The target, a putative PIN family toxin from a bacterial toxin-antitoxin system: MLRAVLDANVYVSAIIQPAGTPGRLIERFLRNASFEVVLSPSIVDEVLRALAYRKVRKLLRGADAQLWLEDIVVLADVVADTQLSAVCDDPDDDKFLAAALEGRASHVVTGDRRFLAVGEHAGVEIVTPRAFLNLLGP

The starting design, a 78-residue minibinder: MKWFEFLKEVGRLIKEIPPEDRYEAPRVVPDVKGYSSEERREFLEYLREYVAEYGLTSAEQFKEHWREARRRIEERRQ

Backbone model:
């Protein structure tokens, strides 16, 4: 079964637009167990901070983002935060690669073009949400 | 025990359930969000006792064990 780390913006996009590609990935994880999600405490913290922004909260229109994320945390593989040498141009992105290595994920899923430009690191492929959804099949 | 650590420990138990049956199990987790750190630790001990004694093969069985562990904590509050 494929194992993946999702970028924080994948979670934010999923709850805001459930019918979009990020939302479909989360549905495949939660309802179909189509792949395994790898998380770390630092990733959860970043997602919580992003979901707390006023602009994001307005788009949620009363949905309980914390309960939604807690369901994901319960079902995911949560691994310890680890140190990774500065790999990415943006040091905030290093945590996603660190979690993928610690959790033996084969993929990091992101829409960020700068992160996608890395391509692959230490056997971890960095792919778009669309590309990863295509890997899962119907 | 902090809430996040509690969620991690609950998730470890849920993974004993076949993947196709796990989806409904997290539904009960908010029921105990108001527990203190000590109550969360005790709750997990009771929950693990039920899993060890009776097994864990479905989300429904998980919810039954959850309900029983809650009863033990709630009775002690009296």
């Amino acid at each position: 079964m494929l194992r993946a780390v999702l970028d924080a913006n994948v979670y934010v996009s999923a709850i805001i637009q459930p019918a979009g590609t990020p939302g479909r990935l989360i549905e495949r994880f939660l309802r179909n167990a189509s792949f395994e999600v790898v998380l770390s405490p630092s990733i959860v913290d970043e997602v919580l901070r992003a979901l707390a922004y006023r602009k994001v909260r307005k788009l949620l229109r009363g949905a309980d983002a914390q309960l939604w994320l807690e369901d994901i945390v319960v079902l995911a593989d949560v691994v310890a935060d680890t140190q990774l040498s500065a790999v990415c141009d943006d040091p905030d992105d290093d945590k996603f690669l660190a979690a993928a290595l610690e959790g033996r994920a084969s993929h990091v899923v992101t829409g960020d073009r700068r992160f996608l430009a890395v391509g692959e690191h230490a056997g971890v492929e960095i792919v778009t949400p669309r590309a990863f959804l295509n890997l899962l099949g119907p | 025990m902090k809430w996040f650590e509690f969620l991690k420990e609950v998730g470890r138990l849920i993974k004993e359930i076949p993947p196709e049956d796990r989806y409904e199990a997290p539904r009960v987790v908010p029921d105990v969000k108001g527990y203190s750190s000590e109550e969360r630790r005790e709750f997990l001990e009771y929950l693990r006792e039920y899993v060890a004694e009776y097994g864990l093969t479905s989300a429904e069985q998980f919810k039954e064990h959850w309900r029983e562990a809650r009863r033990r904590i709630e009775e002690r509050r009296q």

The site centered on a helical stretch of the target, where hydrophobic L67, V73, V74 and L75 lay beside acidic E70 and D71. It continued through A76 in a loop to D77 and V78 in a strand, and took in two further helical patches, L30 with R31 and P41 with V44.

On the binder's first helix, W3 hydrogen-bonded to target E70, F4, L7 and K8 covered the valines, and K15 reached target A76 and D77. On its second helix, Y23, P26 and P30 rested against the target's leucines, while K33, in a binder loop, formed a salt bridge with target E70. All structures and outcomes here came from a model's predictions, and none was measured. Each round mutated the best binder so far, called the reference.

Round 1 tried K15→R/Y23→F/R40→L, which came out behind the starting design in the prediction. R15 kept the hydrogen bond to the target's A76 backbone and the salt bridge with D77, F23 still lay against target L30 and R31, and position 40 had no stable contact in either form. Binder P19 gained contact with target M1, while F4 lost target V78. With the mutated positions holding their contacts, the cause was unclear.

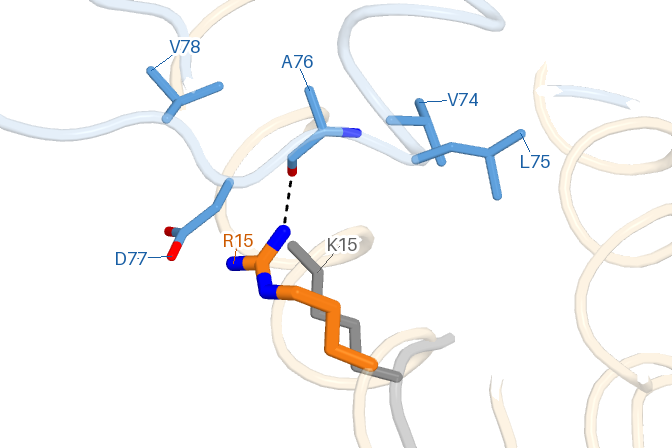
K15→R beside target V74, L75, A76, D77 and V78, with the old side chain in gray, the new one in orange and target residues in blue. These views use one predicted model apiece and draw its polar contacts as dashes; the description keeps to bonds found in a majority of the models.

In round 2, F4→V/G11→L/R22→N underperformed badly in silico, and the model could not place the binder reliably. F4 had nestled among target P41, V44, V73 and V78, whereas G11 only grazed V74 and R22 only grazed L75. Valine may have underfilled the phenylalanine's place, or leucine may have crowded the glycine's, but these effects could not be separated.

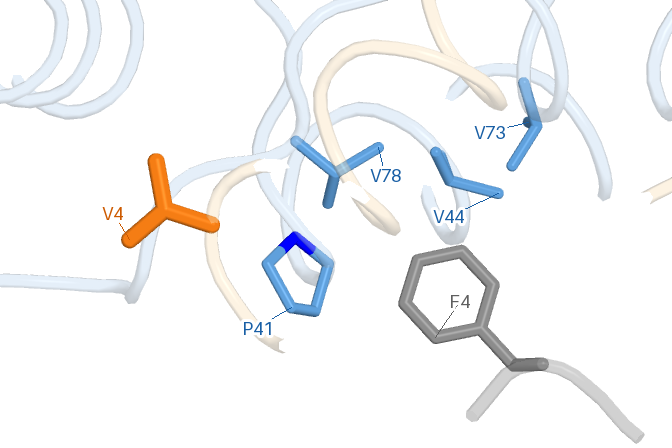
F4→V laid onto the earlier design's pose, with target P41, V44, V73 and V78.

Round 3 introduced K8→Q/R22→W/P26→V, and the modelled interface improved. Q8 kept the contact with target V78, and V26 covered target D71, V74 and L75 as proline had. W22 now lay against target L75, which arginine had hardly reached, and binder K15 also settled against that leucine. Burying L75 beneath a broad aromatic ring is a plausible source of the gain, though no mutation was tested alone. This variant became the reference.

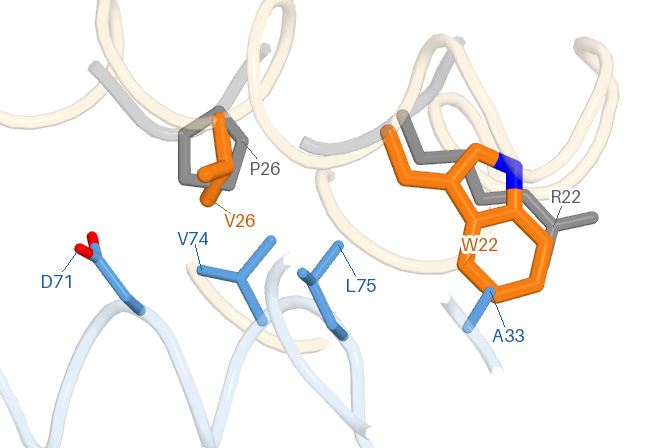
P26→V and R22→W with target A33, D71, V74 and L75.

Y23→D, in round 4, was strongly disfavored by the calculation. The tyrosine on the second helix had rested on target L30 and R31, and with aspartate no dependable complex emerged. A ring can cover both a leucine and the hydrocarbon stem of an arginine, which a short, charged side chain probably could not do.

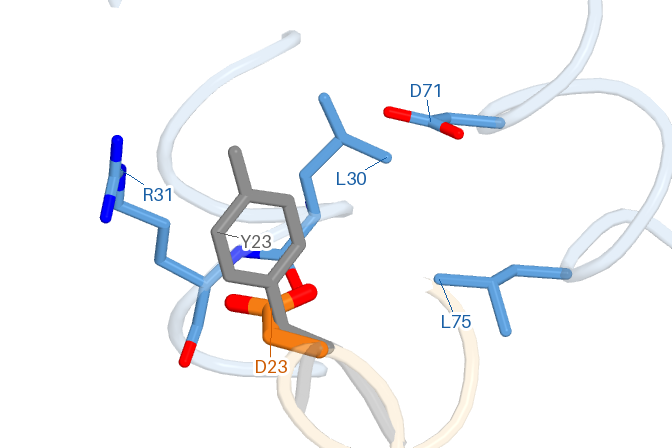
Y23→D superimposed on the earlier pose, near target L30, R31, D71 and L75.

Round 5 made F4→Y, and the prediction stayed about level. Tyrosine retained phenylalanine's contacts with target V44 and V73 but lost V78. The position seemed to tolerate an added hydroxyl while the ring remained. The reference kept F4.

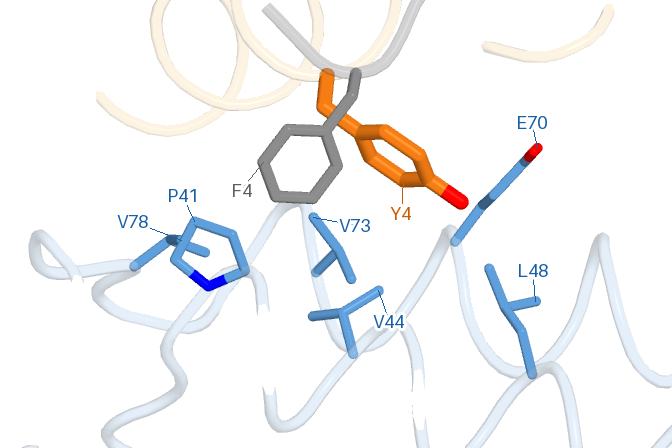
F4→Y among target P41, V44, L48, E70, V73 and V78.

With Y23→L in round 6, the design was much less likely to bind, by the model. Leucine still touched target R31 but no longer L30, and a new salt bridge between binder K15 and target D77 did not compensate. Taken with the aspartate result, this suggested that position 23 needed the reach and flat face of a ring as well as hydrophobicity.

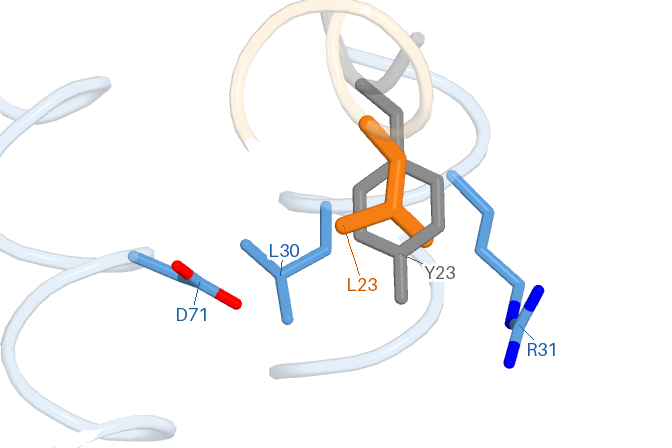
Y23→L with target L30, R31 and D71.

Round 7 reversed a charge with K15→E and fell far behind in the prediction, yielding no trustworthy pose. The lysine had leaned on target L75 and hydrogen-bonded to the backbone of L75 and A76. Glutamate cannot donate hydrogen bonds to backbone carbonyls, and it may also have been repelled by nearby target D77.

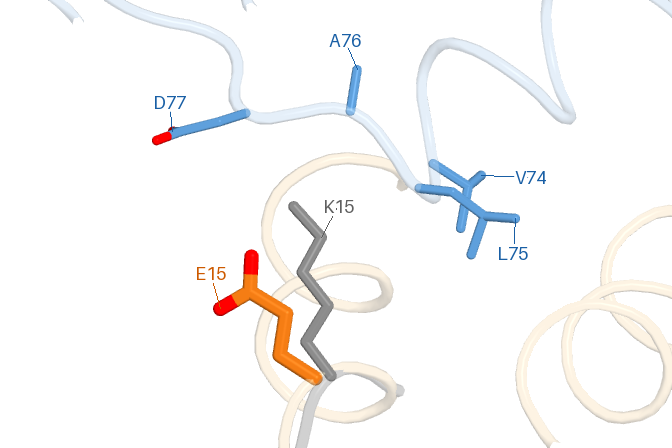
K15→E laid onto the earlier pose, beside target V74, L75, A76 and D77.

In round 8, F4→E made the modelled interface deteriorate sharply. The ring's contacts with target V44, V73 and V78 vanished, and glutamate found no lasting partner. Binder Q8 gained hydrogen bonds to the target backbone at V73 and V78, while K15 lost its bond to A76. The new polar contacts apparently could not repay the cost of uncovering a hydrophobic patch.

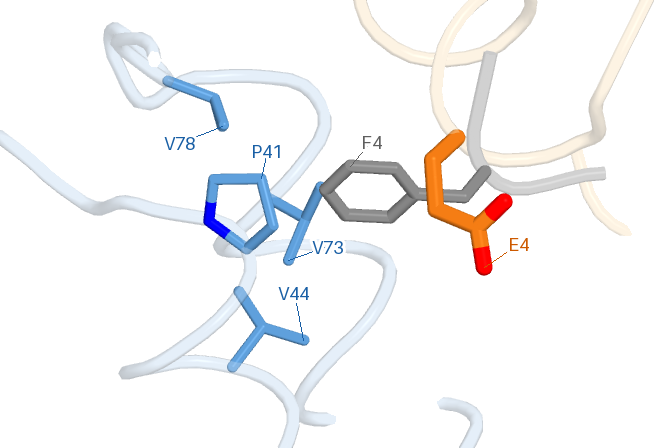
F4→E with target P41, V44, V73 and V78.

Round 9 combined F4→W/L7→V/V26→Y, which the calculation heavily disfavored. No convincing arrangement of the two chains remained. All three positions had faced the target's central helix, with F4 on V73, L7 on E70, V73 and V74, and V26 on D71, V74 and L75. Enlarging two side chains and shortening the third may have spoiled the fit, even though all stayed largely hydrophobic.

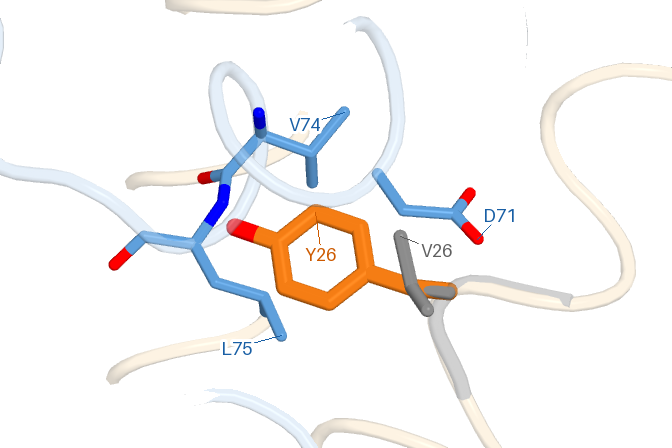
V26→Y overlaid on the earlier pose, with target D71, V74 and L75.

K15→H underperformed in silico in round 10. Histidine kept the hydrogen bond to the backbone of target L75, but lost the bond to A76 and the packing against L75. Binder L7 also slipped off target V73. A shorter hydrogen-bond donor seemed able to do only part of lysine's job, consistent with a milder setback than glutamate's.

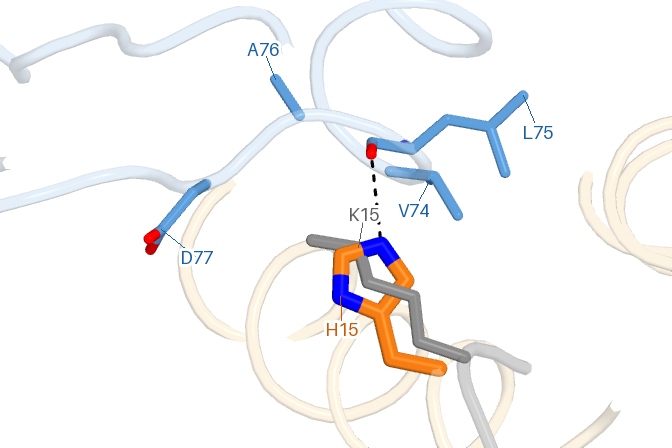
K15→H next to target V74, L75, A76 and D77.

Round 11 tested Y50→F, which came out ahead in the prediction. This position on the binder's third helix had no persistent contact with the target before or after, so the contacts did not explain the gain. Removing the hydroxyl might have suited the binder's own packing. F50 joined Q8, W22 and V26 in the new reference.

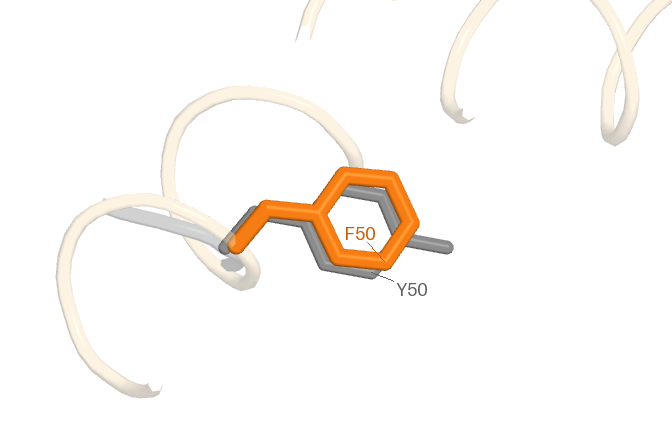
Y50→F, with no target residue close enough to be drawn.

In round 12, Q8→D/P19→I/R27→M left the design far less likely to bind, by the model, and its placement uncertain. Q8 had rested on target V78, P19 had brushed target A33, and R27 had formed a salt bridge with target D71. Methionine cannot make that bridge, and aspartate brought negative charge toward an already acidic site. Either could have contributed, as could losing the proline.

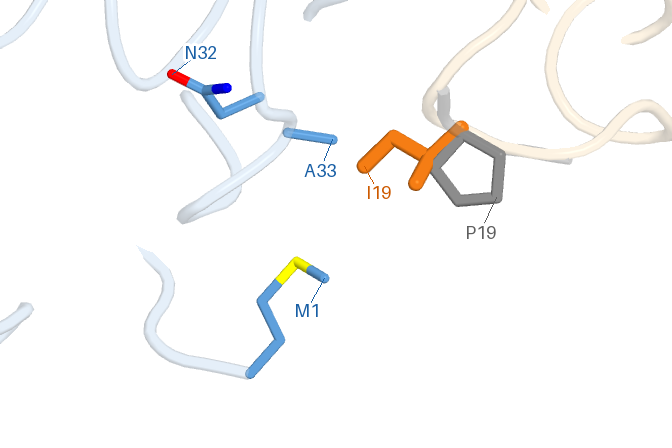
P19→I laid onto the earlier pose, near target M1, N32 and A33.

Round 13 brought Q8→S/I14→V/R27→Q, and the modelled interface deteriorated markedly. S8 only skimmed target V78, V14 kept a faint contact with target L75 but not V74, and Q27 scarcely reached target D71, the former salt-bridge partner. Binder F4 also traded target V78 for L48. Three shorter side chains seemed to loosen the interface in several places at once.

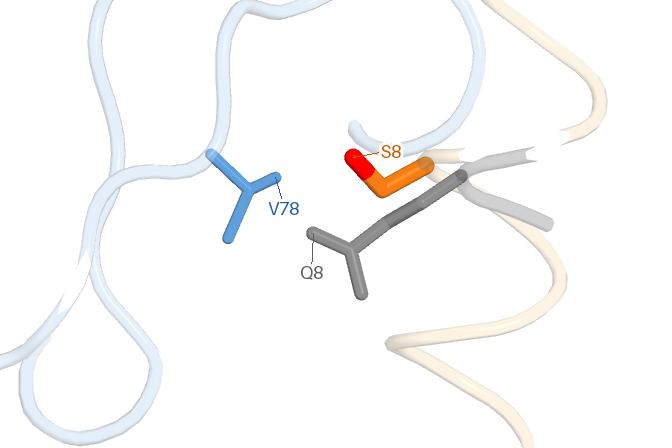
Q8→S with target V78.

W3→R/D21→E/E64→R, in round 14, ended well behind the reference in the prediction, with no reliable binding mode. Binder D21 and E64 had made no stable target contacts, whereas W3 had both lain against target E70 and hydrogen-bonded to it. That made position 3 the likeliest cause, though this round alone could not establish it.

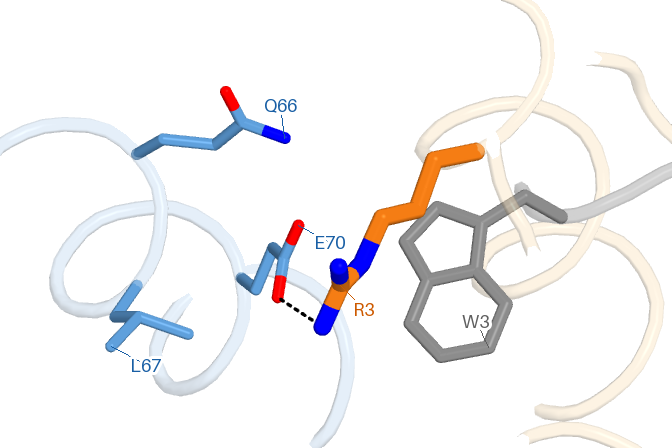
W3→R beside target Q66, L67 and E70.

Round 15 made W3→R by itself, and the calculation strongly disfavored it. The model again failed to settle on a pose, so this mutation was sufficient for a large loss. Arginine might look like a natural partner for target E70, but tryptophan's pairing of a rigid, broad surface with a hydrogen-bond donor apparently mattered more than opposite charge.

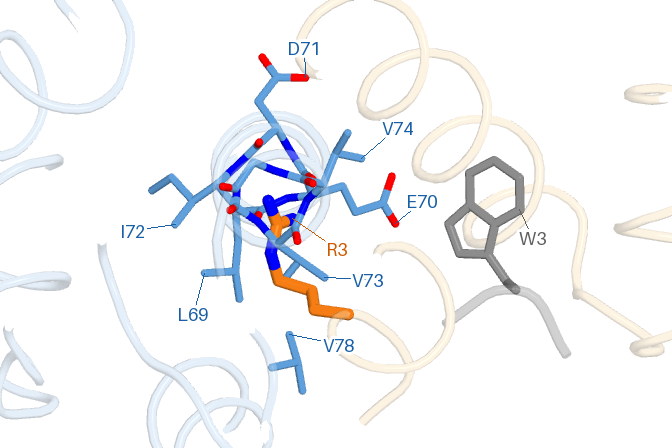
W3→R superimposed on the earlier pose, with target residues including E70, D71, V73 and V74.

In round 16, Q8→S/K15→R/Y23→R underperformed by a wide margin in silico. S8 still contacted target V78, and R15 bonded to the target backbone at V74 and A76 instead of L75 and A76. R23 lost the tyrosine's hold on target L30 and R31. Elsewhere, binder F4 moved from target V78 to L48 and E70, L7 lost V73, V26 lost D71, and binder R12 gained a bond to the V78 backbone. The missing ring at position 23 fitted earlier results, but could not take sole blame.

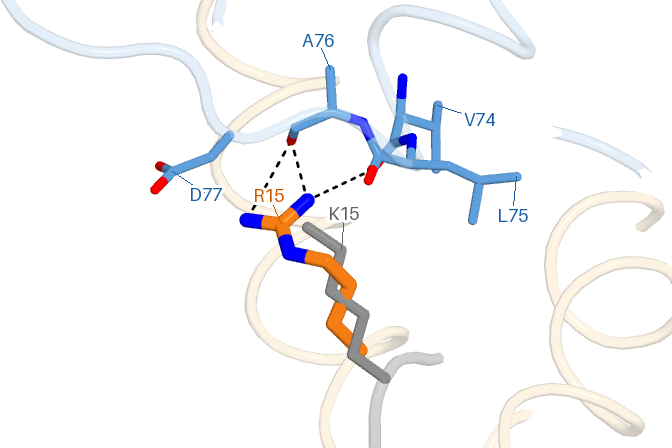
K15→R with target V74, L75, A76 and D77.

Round 17 tried Q8→K/G11→V/L56→E, which came out far behind in the prediction and could not be placed with confidence. Lysine at position 8 had contacted target V78 in the starting design, just as glutamine did, so it was the least suspicious change. G11 lay just within reach of target V74, and both rounds that enlarged it lost the pose, hinting at limited room. L56, in a binder loop, had no regular target contact, though a charge there might have disturbed the fold.

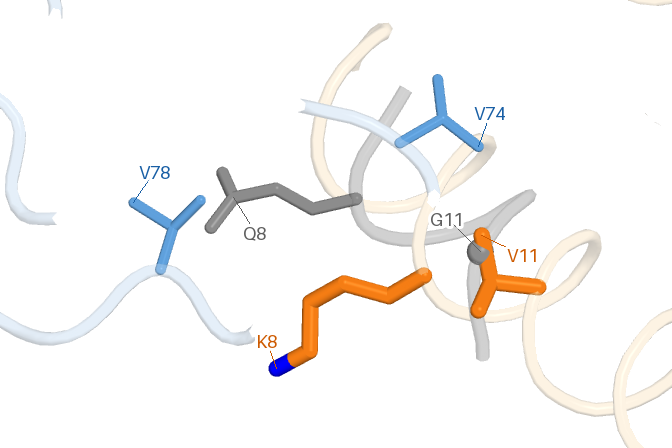
G11→V and Q8→K with target V74 and V78.

With Q8→N in round 18, the modelled interface deteriorated severely. Asparagine, one methylene shorter, only grazed target V78, and binder F4 shifted from V78 to target L48, as in both serine variants. Length at position 8 may have helped seat the first helix. F4's loss of V78 was unlikely to be the whole explanation, since Y4 had lost that contact at no clear cost.

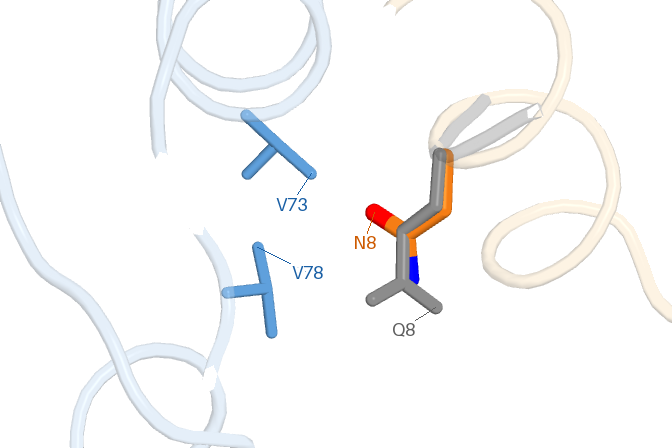
Q8→N beside target V73 and V78.

Round 19 tested S37→A, which was disfavored by the calculation. Neither residue at this position on the binder's third helix engaged the target consistently, so the contacts offered no explanation. Serine can stabilize the start of a helix, and an effect on the binder's fold was possible.

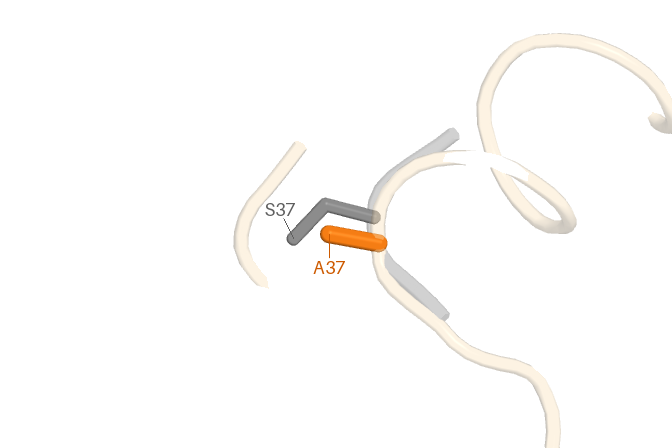
S37→A, with no target residue near enough to be shown.

The best design was the reference from round 11, carrying K8→Q/R22→W/P26→V/Y50→F. It far outperformed the starting design in silico, and its interface was predicted with confidence.

Its sequence: MKWFEFLQEVGRLIKEIPPEDWYEAVRVVPDVKGYSSEERREFLEYLREFVAEYGLTSAEQFKEHWREARRRIEERRQ

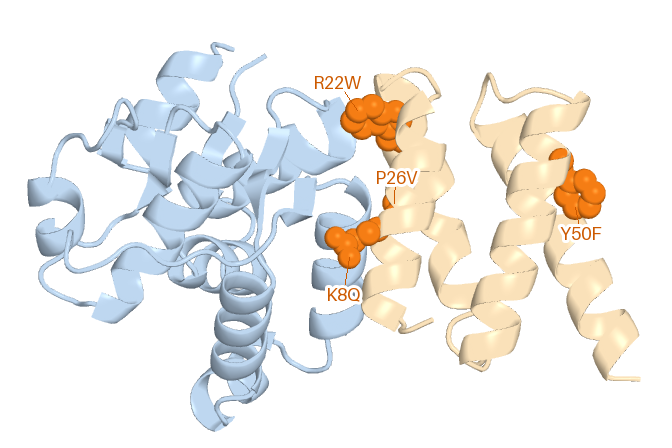
The final complex, with the target in pale blue, the binder in pale orange and the side chains that differ from the start as orange spheres.

Against this target, the predictions favored two binder helices that covered the exposed valines and leucines and supplied partners for the neighboring acids. On the first helix, that meant tryptophan at position 3 against target E70, phenylalanine or tyrosine at 4 against V44 and V73, and leucine retained at 7 over V73 and V74. It also meant a long side chain such as glutamine at 8 beside target V78, and lysine at 15 reaching the backbone of L75 and A76.

On the second helix, the predictions favored an aromatic ring at 23 across target L30 and R31. Tryptophan at 22 on target A33 and L75, valine at 26 on D71 and V74, and arginine at 27 paired with D71 were supported only by combined mutations. Binder P30 on target L67 and K33 on target E70 completed the interface but were never varied. Away from the site, phenylalanine was preferred to tyrosine at 50, and serine to alanine at 37.

The changes to avoid, by the model, were acidic residues at binder positions 4, 15 and 23, arginine at 3, leucine at 23, shorter side chains at 8 and 15 and, less certainly, added bulk at 11.